# Design review: a minibinder for FAD:protein FMN transferase

The binder covers a group of β-strands and adjoining loops on FAD:protein FMN transferase from Coriobacteriia. This surface offers backbone groups for hydrogen bonding, nonpolar side chains interspersed with polar and charged ones, and a hydrophobic stretch of loop. All structures and binding effects described here are predictions of a model, not experimental findings.

Target sequence: MVSRNFFRFNTTNIISAETDNEDILDEAVEWCDRYELLFSRVDPASELFRLNSAEGRPTAVDAELAAFIETALSYCREVDGLFDVTMGSATQLWNFKDCMIPARDDVAAALRHVDYRGVIVNDAVVTLRDPLACVDLGGIAKGYIADGILALLRERGVEHALVNLGGNVAVMGGKPDGAPWRVGVRRPLPSSSMPLLDSFAVLALRDGSAVTSGIYERAFEQDGKLYHHILDPRTGFPAETDLLSATVVAQSSLDADGYTTALIMMGADRALAFAEQHPALEAVLVTTEGDVLATSGIGDRVLFELLG

Starting binder, 64 residues: MISFDDVDDVSFEYNDETVDVDIFWDGGMLYGRVPKELLDDDEDEEEQLEEVVEAVLEELEELE

In silico complex, binder last:
Amino acid sequence: MVSRNFFRFNTTNIISAETDNEDILDEAVEWCDRYELLFSRVDPASELFRLNSAEGRPTAVDAELAAFIETALSYCREVDGLFDVTMGSATQLWNFKDCMIPARDDVAAALRHVDYRGVIVNDAVVTLRDPLACVDLGGIAKGYIADGILALLRERGVEHALVNLGGNVAVMGGKPDGAPWRVGVRRPLPSSSMPLLDSFAVLALRDGSAVTSGIYERAFEQDGKLYHHILDPRTGFPAETDLLSATVVAQSSLDADGYTTALIMMGADRALAFAEQHPALEAVLVTTEGDVLATSGIGDRVLFELLG
Amino acid sequence: MISFDDVDDVSFEYNDETVDVDIFWDGGMLYGRVPKELLDDDEDEEEQLEEVVEAVLEELEELE
């Protein structure tokens, strides 16, 4: 096994593969620059930035970006807008690093431009019917990219690999010895008995992906109230939820990443019911009371071990 | 079951109050989070980060 650690997508990442040719890993790291040029909301050289700057004009974009936007819209439709790729107008108002709460009138104004149904894709031409809409793919892009990296490695003859894009883990082929990959599940809150270990469980995956979203990943408290980065498309403020975290296990990292935000929005009961009925998903949910809830395939189809 | 000799790669992300640690080893993917208060500004950064990884793995060994 050979690996690379690198900084891309505003996070630290690891790619590991069984290969005699380390140049394949360097190729995969360089391939990530292409995804930044497609999906960056902030880089003026990116295709997405150009689309968001077009003031509602029909915009010819890279065909891969257009196809990915269409795919992302399908997730928005499936969860009735609990995940909305046009949240960019609202998310840009928040600064969690500096603990800044935007004014309510500014949030209300931004919400008028949040409507995924206003994004029209026609082959490689994308139109934002609202000229002030801002598409933000950050809630689903790492899953798409992780799948793309694994596809590249497979194309180069790699059979055994792990990709970690800042906690978005995708794996293929199991370990070279035939054992499954062991993928940690991020702890939603610090443990007093295990203060340094930030995994509370392990999933055994041969092929597939596990992605965790948690409200404490980026948050601050002010006047006794928690402000976290998972914004509700209906209010533009942090979601009121009884979930600390949602971990989705799926065959593709796109699915694993695409549903985590919506599960947090649904809350524990609705999220568990949704995931249990969804053929592509298994889920592990942690409630604000500390209960661990899981779909029936966890511990059965997907081996699962609590760490403490 | 988990050995320090089985660590294949590590990544670190420095936040305002913590260092997030992603540990790749032959056993898979493991996460650590270390308060910056536990780091000594006068020590060599590489040696200190190795100690952090060892401390995370020691907590895991205590569970097994």

The binder presents three strands and a helix. In its third strand, Met29, Tyr31 and Arg33 form backbone hydrogen bonds with the target, while its helix rests against the target loop from Met194 to Leu197. Each variant is built on the best design so far, called the current lead, and compared with it.

## The strands and the hydrophobic loop

Val34→Leu, in the binder's third strand, gives a predicted gain and becomes the current lead. Both side chains only graze target Leu196. Elsewhere, binder Glu13 gains packing against target Thr11, and binder Phe24 loses it against target Leu162. The larger leucine may fill space within the binder better, but the contacts offer no clear explanation.

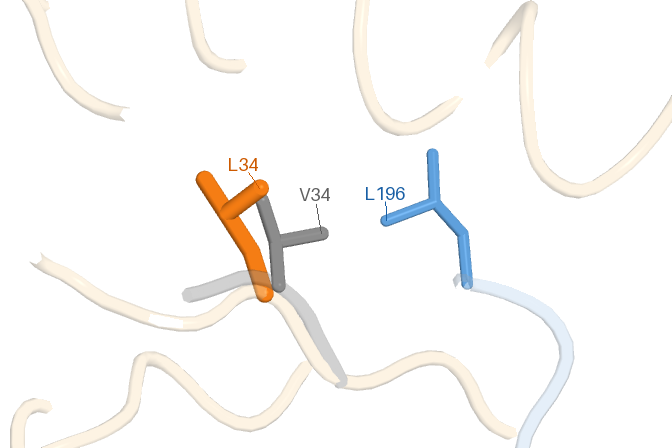
Val34→Leu beside target Leu196, with the old side chain in gray, the new one in orange and the target in blue. These views use one predicted model apiece and draw its polar contacts as dashes; the text counts only contacts that most of the models share.

With Phe12→Thr + Leu30→Ser, predicted binding is much weaker, and the pair is dropped. Position 12, in the first strand, hardly meets target Thr12 with either residue. In the third strand, Leu30 lies against target Leu197, whereas serine gives up that contact and hydrogen-bonds to target Ser199. Binder Glu13 and Glu59 also lose some packing. A hydrogen bond may be poor compensation for nonpolar burial, though removing Phe12 could also unsettle the binder's fold.

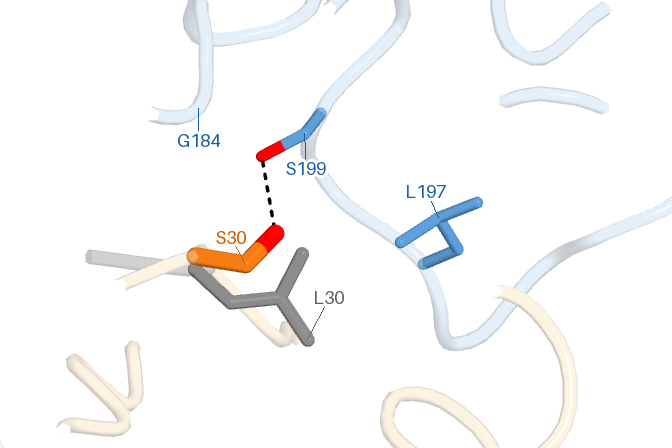
Leu30→Ser with target Gly184, Leu197 and Ser199.

Gly32→Val + Leu63→Val brings a large predicted loss and is not kept. In the current lead, third-strand Gly32 brushes target Leu196 and Asp198, and Leu63 in the helix sits against target Met194 and Leu307. The model cannot place the variant reliably, so its contacts are unknown. A branched side chain may not fit where glycine sits, but this pair alone cannot assign the blame.

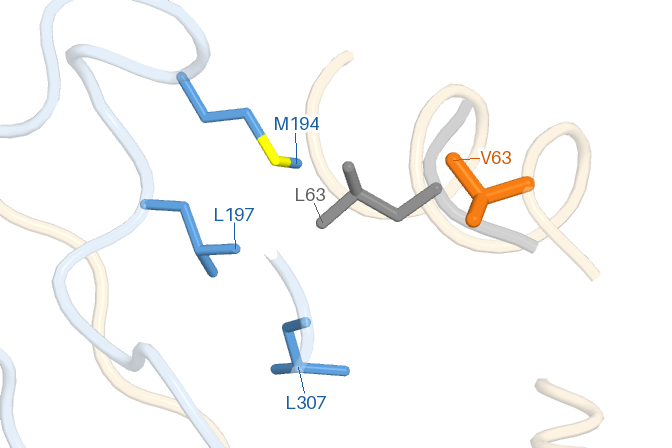
Leu63→Val with target Met194, Leu197 and Leu307.

## The binder's loops and helix

Gly27→Ser + Ala55→Glu is far less likely to bind, by the model, and is set aside. Gly27, in the turn before the third strand, lightly touches target Lys175, Trp181 and Arg182, while helix residue Ala55 just reaches target Leu196. No dependable arrangement emerges for the variant. The turn may need glycine's backbone freedom, or glutamate's charge may be unwelcome beside a leucine.

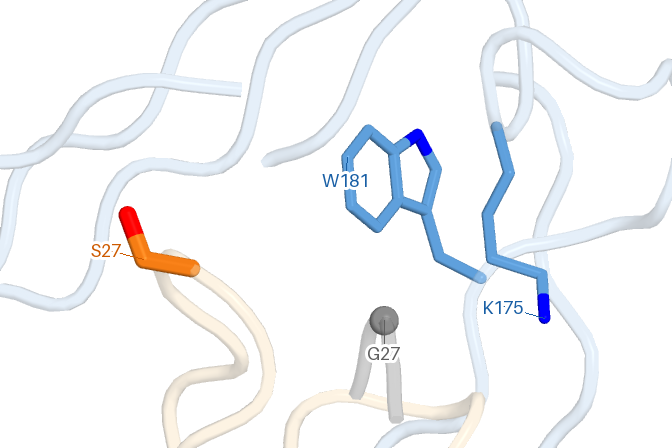
Gly27→Ser, laid onto the earlier design's pose, near target Lys175 and Trp181.

Asp16→Gln leaves predicted binding about the same and is not carried forward. This binder loop position rests against target Lys97 either way. Glutamine adds a hydrogen bond to the lysine's backbone, and binder Phe24 regains target Leu162. The new bond may simply replace one to water, with little net benefit.

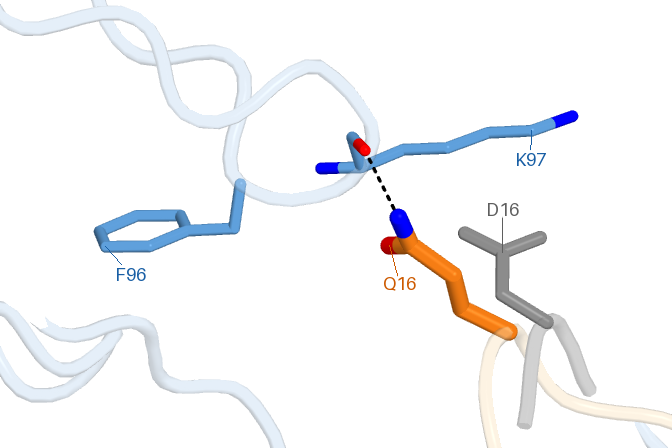
Asp16→Gln beside target Phe96 and Lys97.

Glu62→Ala, in the helix, is predicted to be harmless, and the current lead stays. The glutamate only skims target Met194, and alanine makes no consistent target contact. This side chain appears to contribute little to the interface.

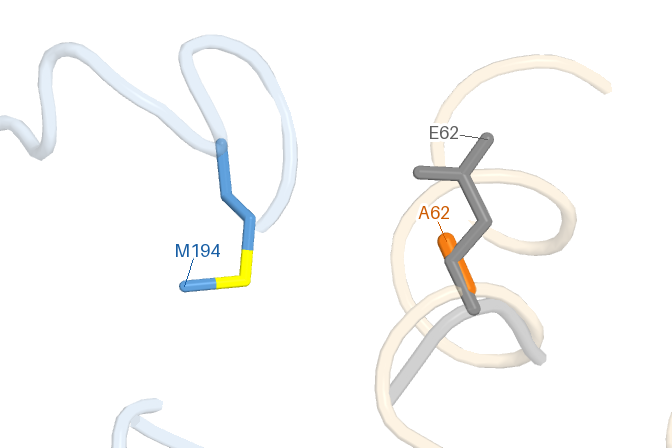
Glu62→Ala near target Met194.

## The central strand, its turn and the helix tip

For Tyr31→Phe + Leu63→Val, predicted binding is much stronger, and both changes join the current lead. Like tyrosine, Phe31 nestles against target Gly167, Gly184, Arg186 and Asp198, and its backbone bonds to target Asp198 and Ser199. Val63 retains target Met194 and Leu307. The new contacts lie elsewhere: binder Phe24 meets target Leu162, binder Met29 meets target Ile14, and binder Glu64 forms a salt bridge with target Arg182.

Removing the hydroxyl may spare the cost of burying a polar group, and the shorter valine may let the helix tip settle differently. Neither change is isolated. Valine's acceptance here does suggest that Gly32→Val is the harmful half of the earlier pair.

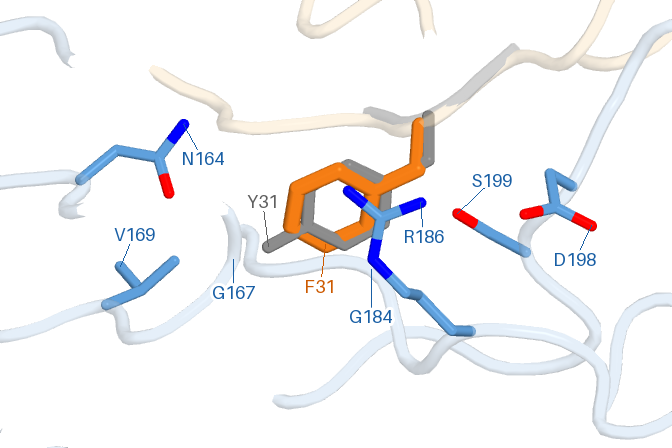
Tyr31→Phe among target Gly167, Gly184, Arg186, Asp198 and their neighbors.

Phe31→Tyr + Glu64→Leu produces a large predicted loss and is discarded. The ring keeps its contacts, but leucine at the binder's C-terminus forfeits the salt bridge to target Arg182 and scarcely reaches target Glu305 and Leu307. New contacts from binder Trp25 and Asp26 do not compensate. The restored hydroxyl, the missing charge pair or both could be responsible.

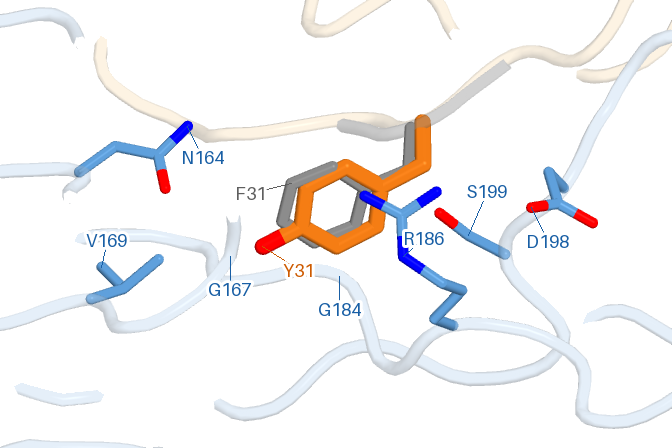
Phe31→Tyr with target residues including Gly167, Gly184, Arg186 and Asp198.

Gly27→Glu is predicted to be very harmful, so glycine stays. In the current lead, Gly27 makes a backbone-to-backbone hydrogen bond with target Arg182, while the variant has no trustworthy placement. Serine here also accompanies a large loss, which suggests that the turn needs a conformation or a close approach that side chains hinder.

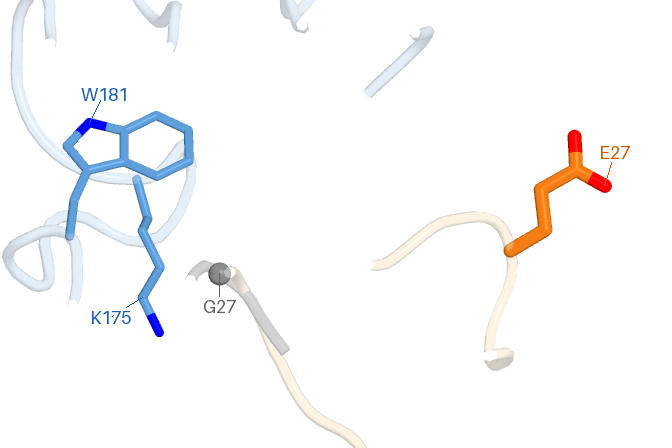
Gly27→Glu, superimposed on the earlier design's pose, near target Lys175 and Trp181.

## The sheet face and the charged contacts

Asp9→Glu + Phe12→Tyr, both in the first strand, makes no appreciable difference to predicted binding and is not adopted. Asp9 hydrogen-bonds to target Ser3 and Asn5. The longer glutamate loses the Ser3 bond but extends its packing to target Arg4 and Ile14, plausibly an even trade. Tyr12, like phenylalanine, makes only glancing contact with target Thr12.

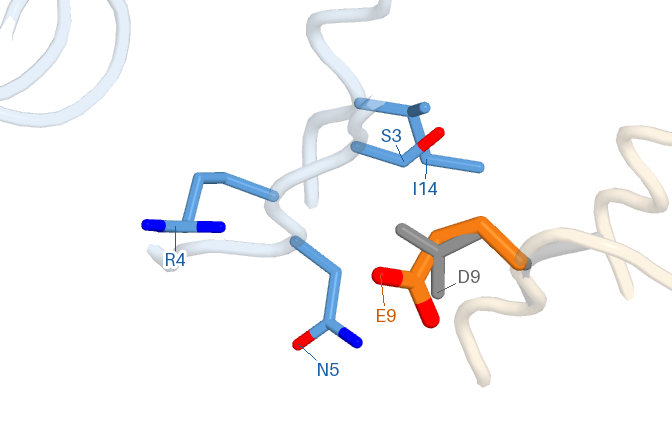
Asp9→Glu with target Ser3, Arg4, Asn5 and Ile14.

The model finds Phe31→Arg + Glu64→Lys much less likely to bind, and the current lead stands. The variant cannot be positioned with confidence, so any explanation rests on the old contacts. Arginine replaces a ring lying against target Arg186, and lysine replaces the acidic partner of target Arg182. Either could introduce repulsion while removing a favorable contact.

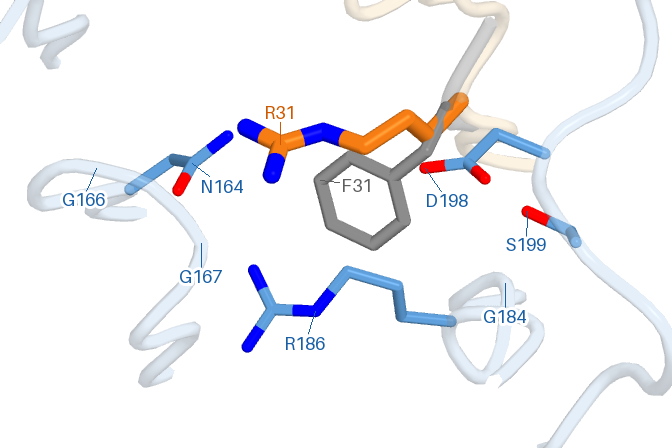
Phe31→Arg with target residues including Gly167, Gly184, Arg186 and Asp198.

Phe24→Leu, in the second strand, is neutral in the prediction, and phenylalanine is retained. Leucine keeps target Ser16 and Leu162 but loses target Trp181, while binder Trp25 and Asp26 gain contacts with target Arg182 and Lys175, respectively. A smaller hydrophobic side chain seems sufficient here.

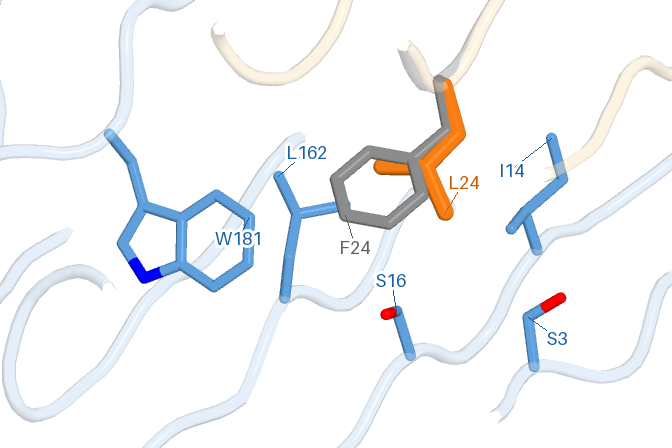
Phe24→Leu near target Ser3, Ile14, Ser16, Leu162 and Trp181.

Predicted binding falls sharply with Asp22→Lys + Glu64→Arg, which is not kept. Second-strand Asp22 hydrogen-bonds to target Asn164 and forms a salt bridge with target Arg186. Lysine bonds to target Thr12, Asn164 and Gly166 but loses the bridge. Arg64 pairs with target Glu305, yet sits near the like charge of target Arg182. Binder Asp9 also loses contacts. The new polar bonds apparently cannot replace the original charge pairs, although the two changes cannot be separated.

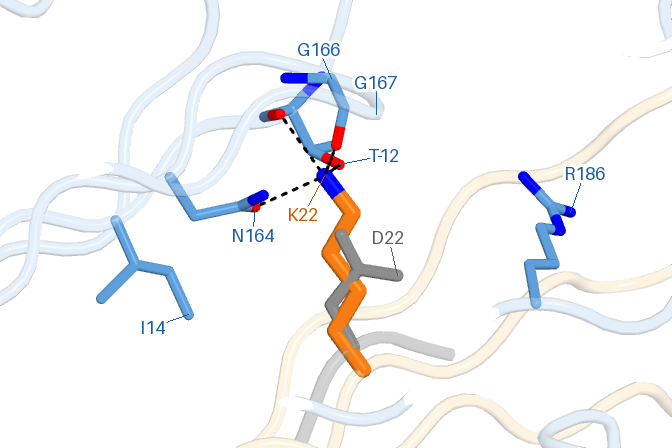
Asp22→Lys with target residues including Thr12, Asn164, Gly166 and Arg186.

Asp22→Ile + Glu64→His gives a large predicted loss and is dropped. Isoleucine lies against target Ile14 instead of bonding to target Asn164 and Arg186, and histidine leans on target Glu305 without bridging to target Arg182. Binder Asp9 again loses packing. The loss occurs without outright charge reversal, suggesting that one or both acids contribute useful attraction.

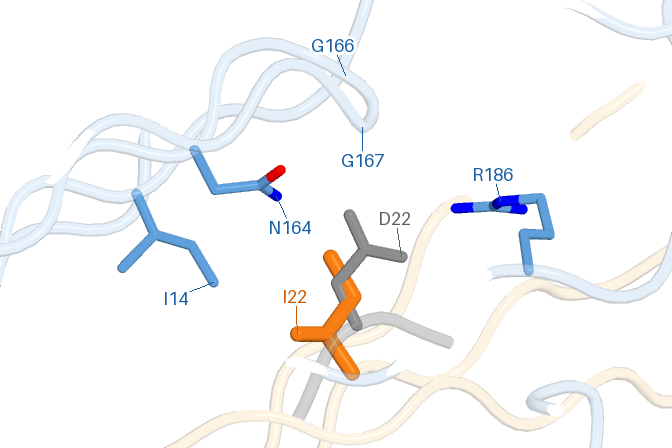
Asp22→Ile with target Ile14, Asn164, Gly166, Gly167 and Arg186.

Asp9→Glu alone leaves predicted binding essentially unchanged, and aspartate stays. Glutamate again exchanges the hydrogen bond to target Ser3 for packing against target Arg4 and Ile14, and the backbone of binder Val10 bonds to target Asn5. Either acid appears to suit this position.

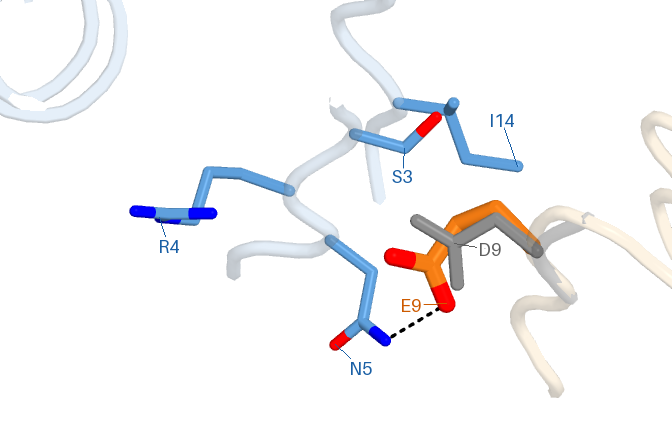
Asp9→Glu beside target Ser3, Arg4, Asn5 and Ile14.

## The whole interface

The best design carries Tyr31→Phe + Val34→Leu + Leu63→Val. Its predicted binding is much stronger than that of the starting binder, and its interface is modelled with confidence.

Final sequence: MISFDDVDDVSFEYNDETVDVDIFWDGGMLFGRLPKELLDDDEDEEEQLEEVVEAVLEELEEVE

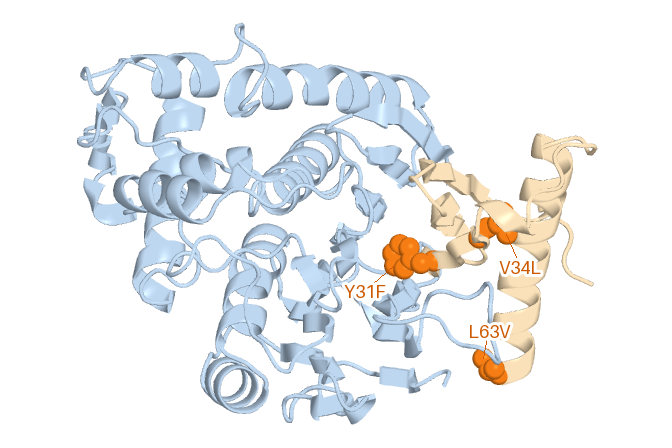
The final complex, with the target in pale blue, the binder in pale orange and the side chains that differ from the start as orange spheres.

The predictions favor a binder whose third strand and preceding turn bond to the target backbone at Arg182, Gly184, Leu196 and Asp198. Nonpolar side chains surround that pairing: Met29, which is never varied, Phe31, and phenylalanine or leucine at binder position 24. Leucine is preferred to valine at 34. On the helix, Val56, Glu59, Leu60 and Val63 cover the target's hydrophobic loop and Leu307, with Phe31 and Val63 supported as a pair.

The model also favors acids at binder positions 22 and 64, facing target Arg186 and Arg182. Every variant replacing Glu64 shows a large predicted loss, though always alongside another change. Binder positions 9, 16 and 62 tolerate the substitutions tried, and added contacts at 9 and 16 bring no predicted gain.

The clearest change to avoid is replacing binder Gly27. On the less direct evidence of paired changes, the predictions also disfavor bulk at 32, small polar residues at 12 and 30, and positive charge at 22, 31 or 64.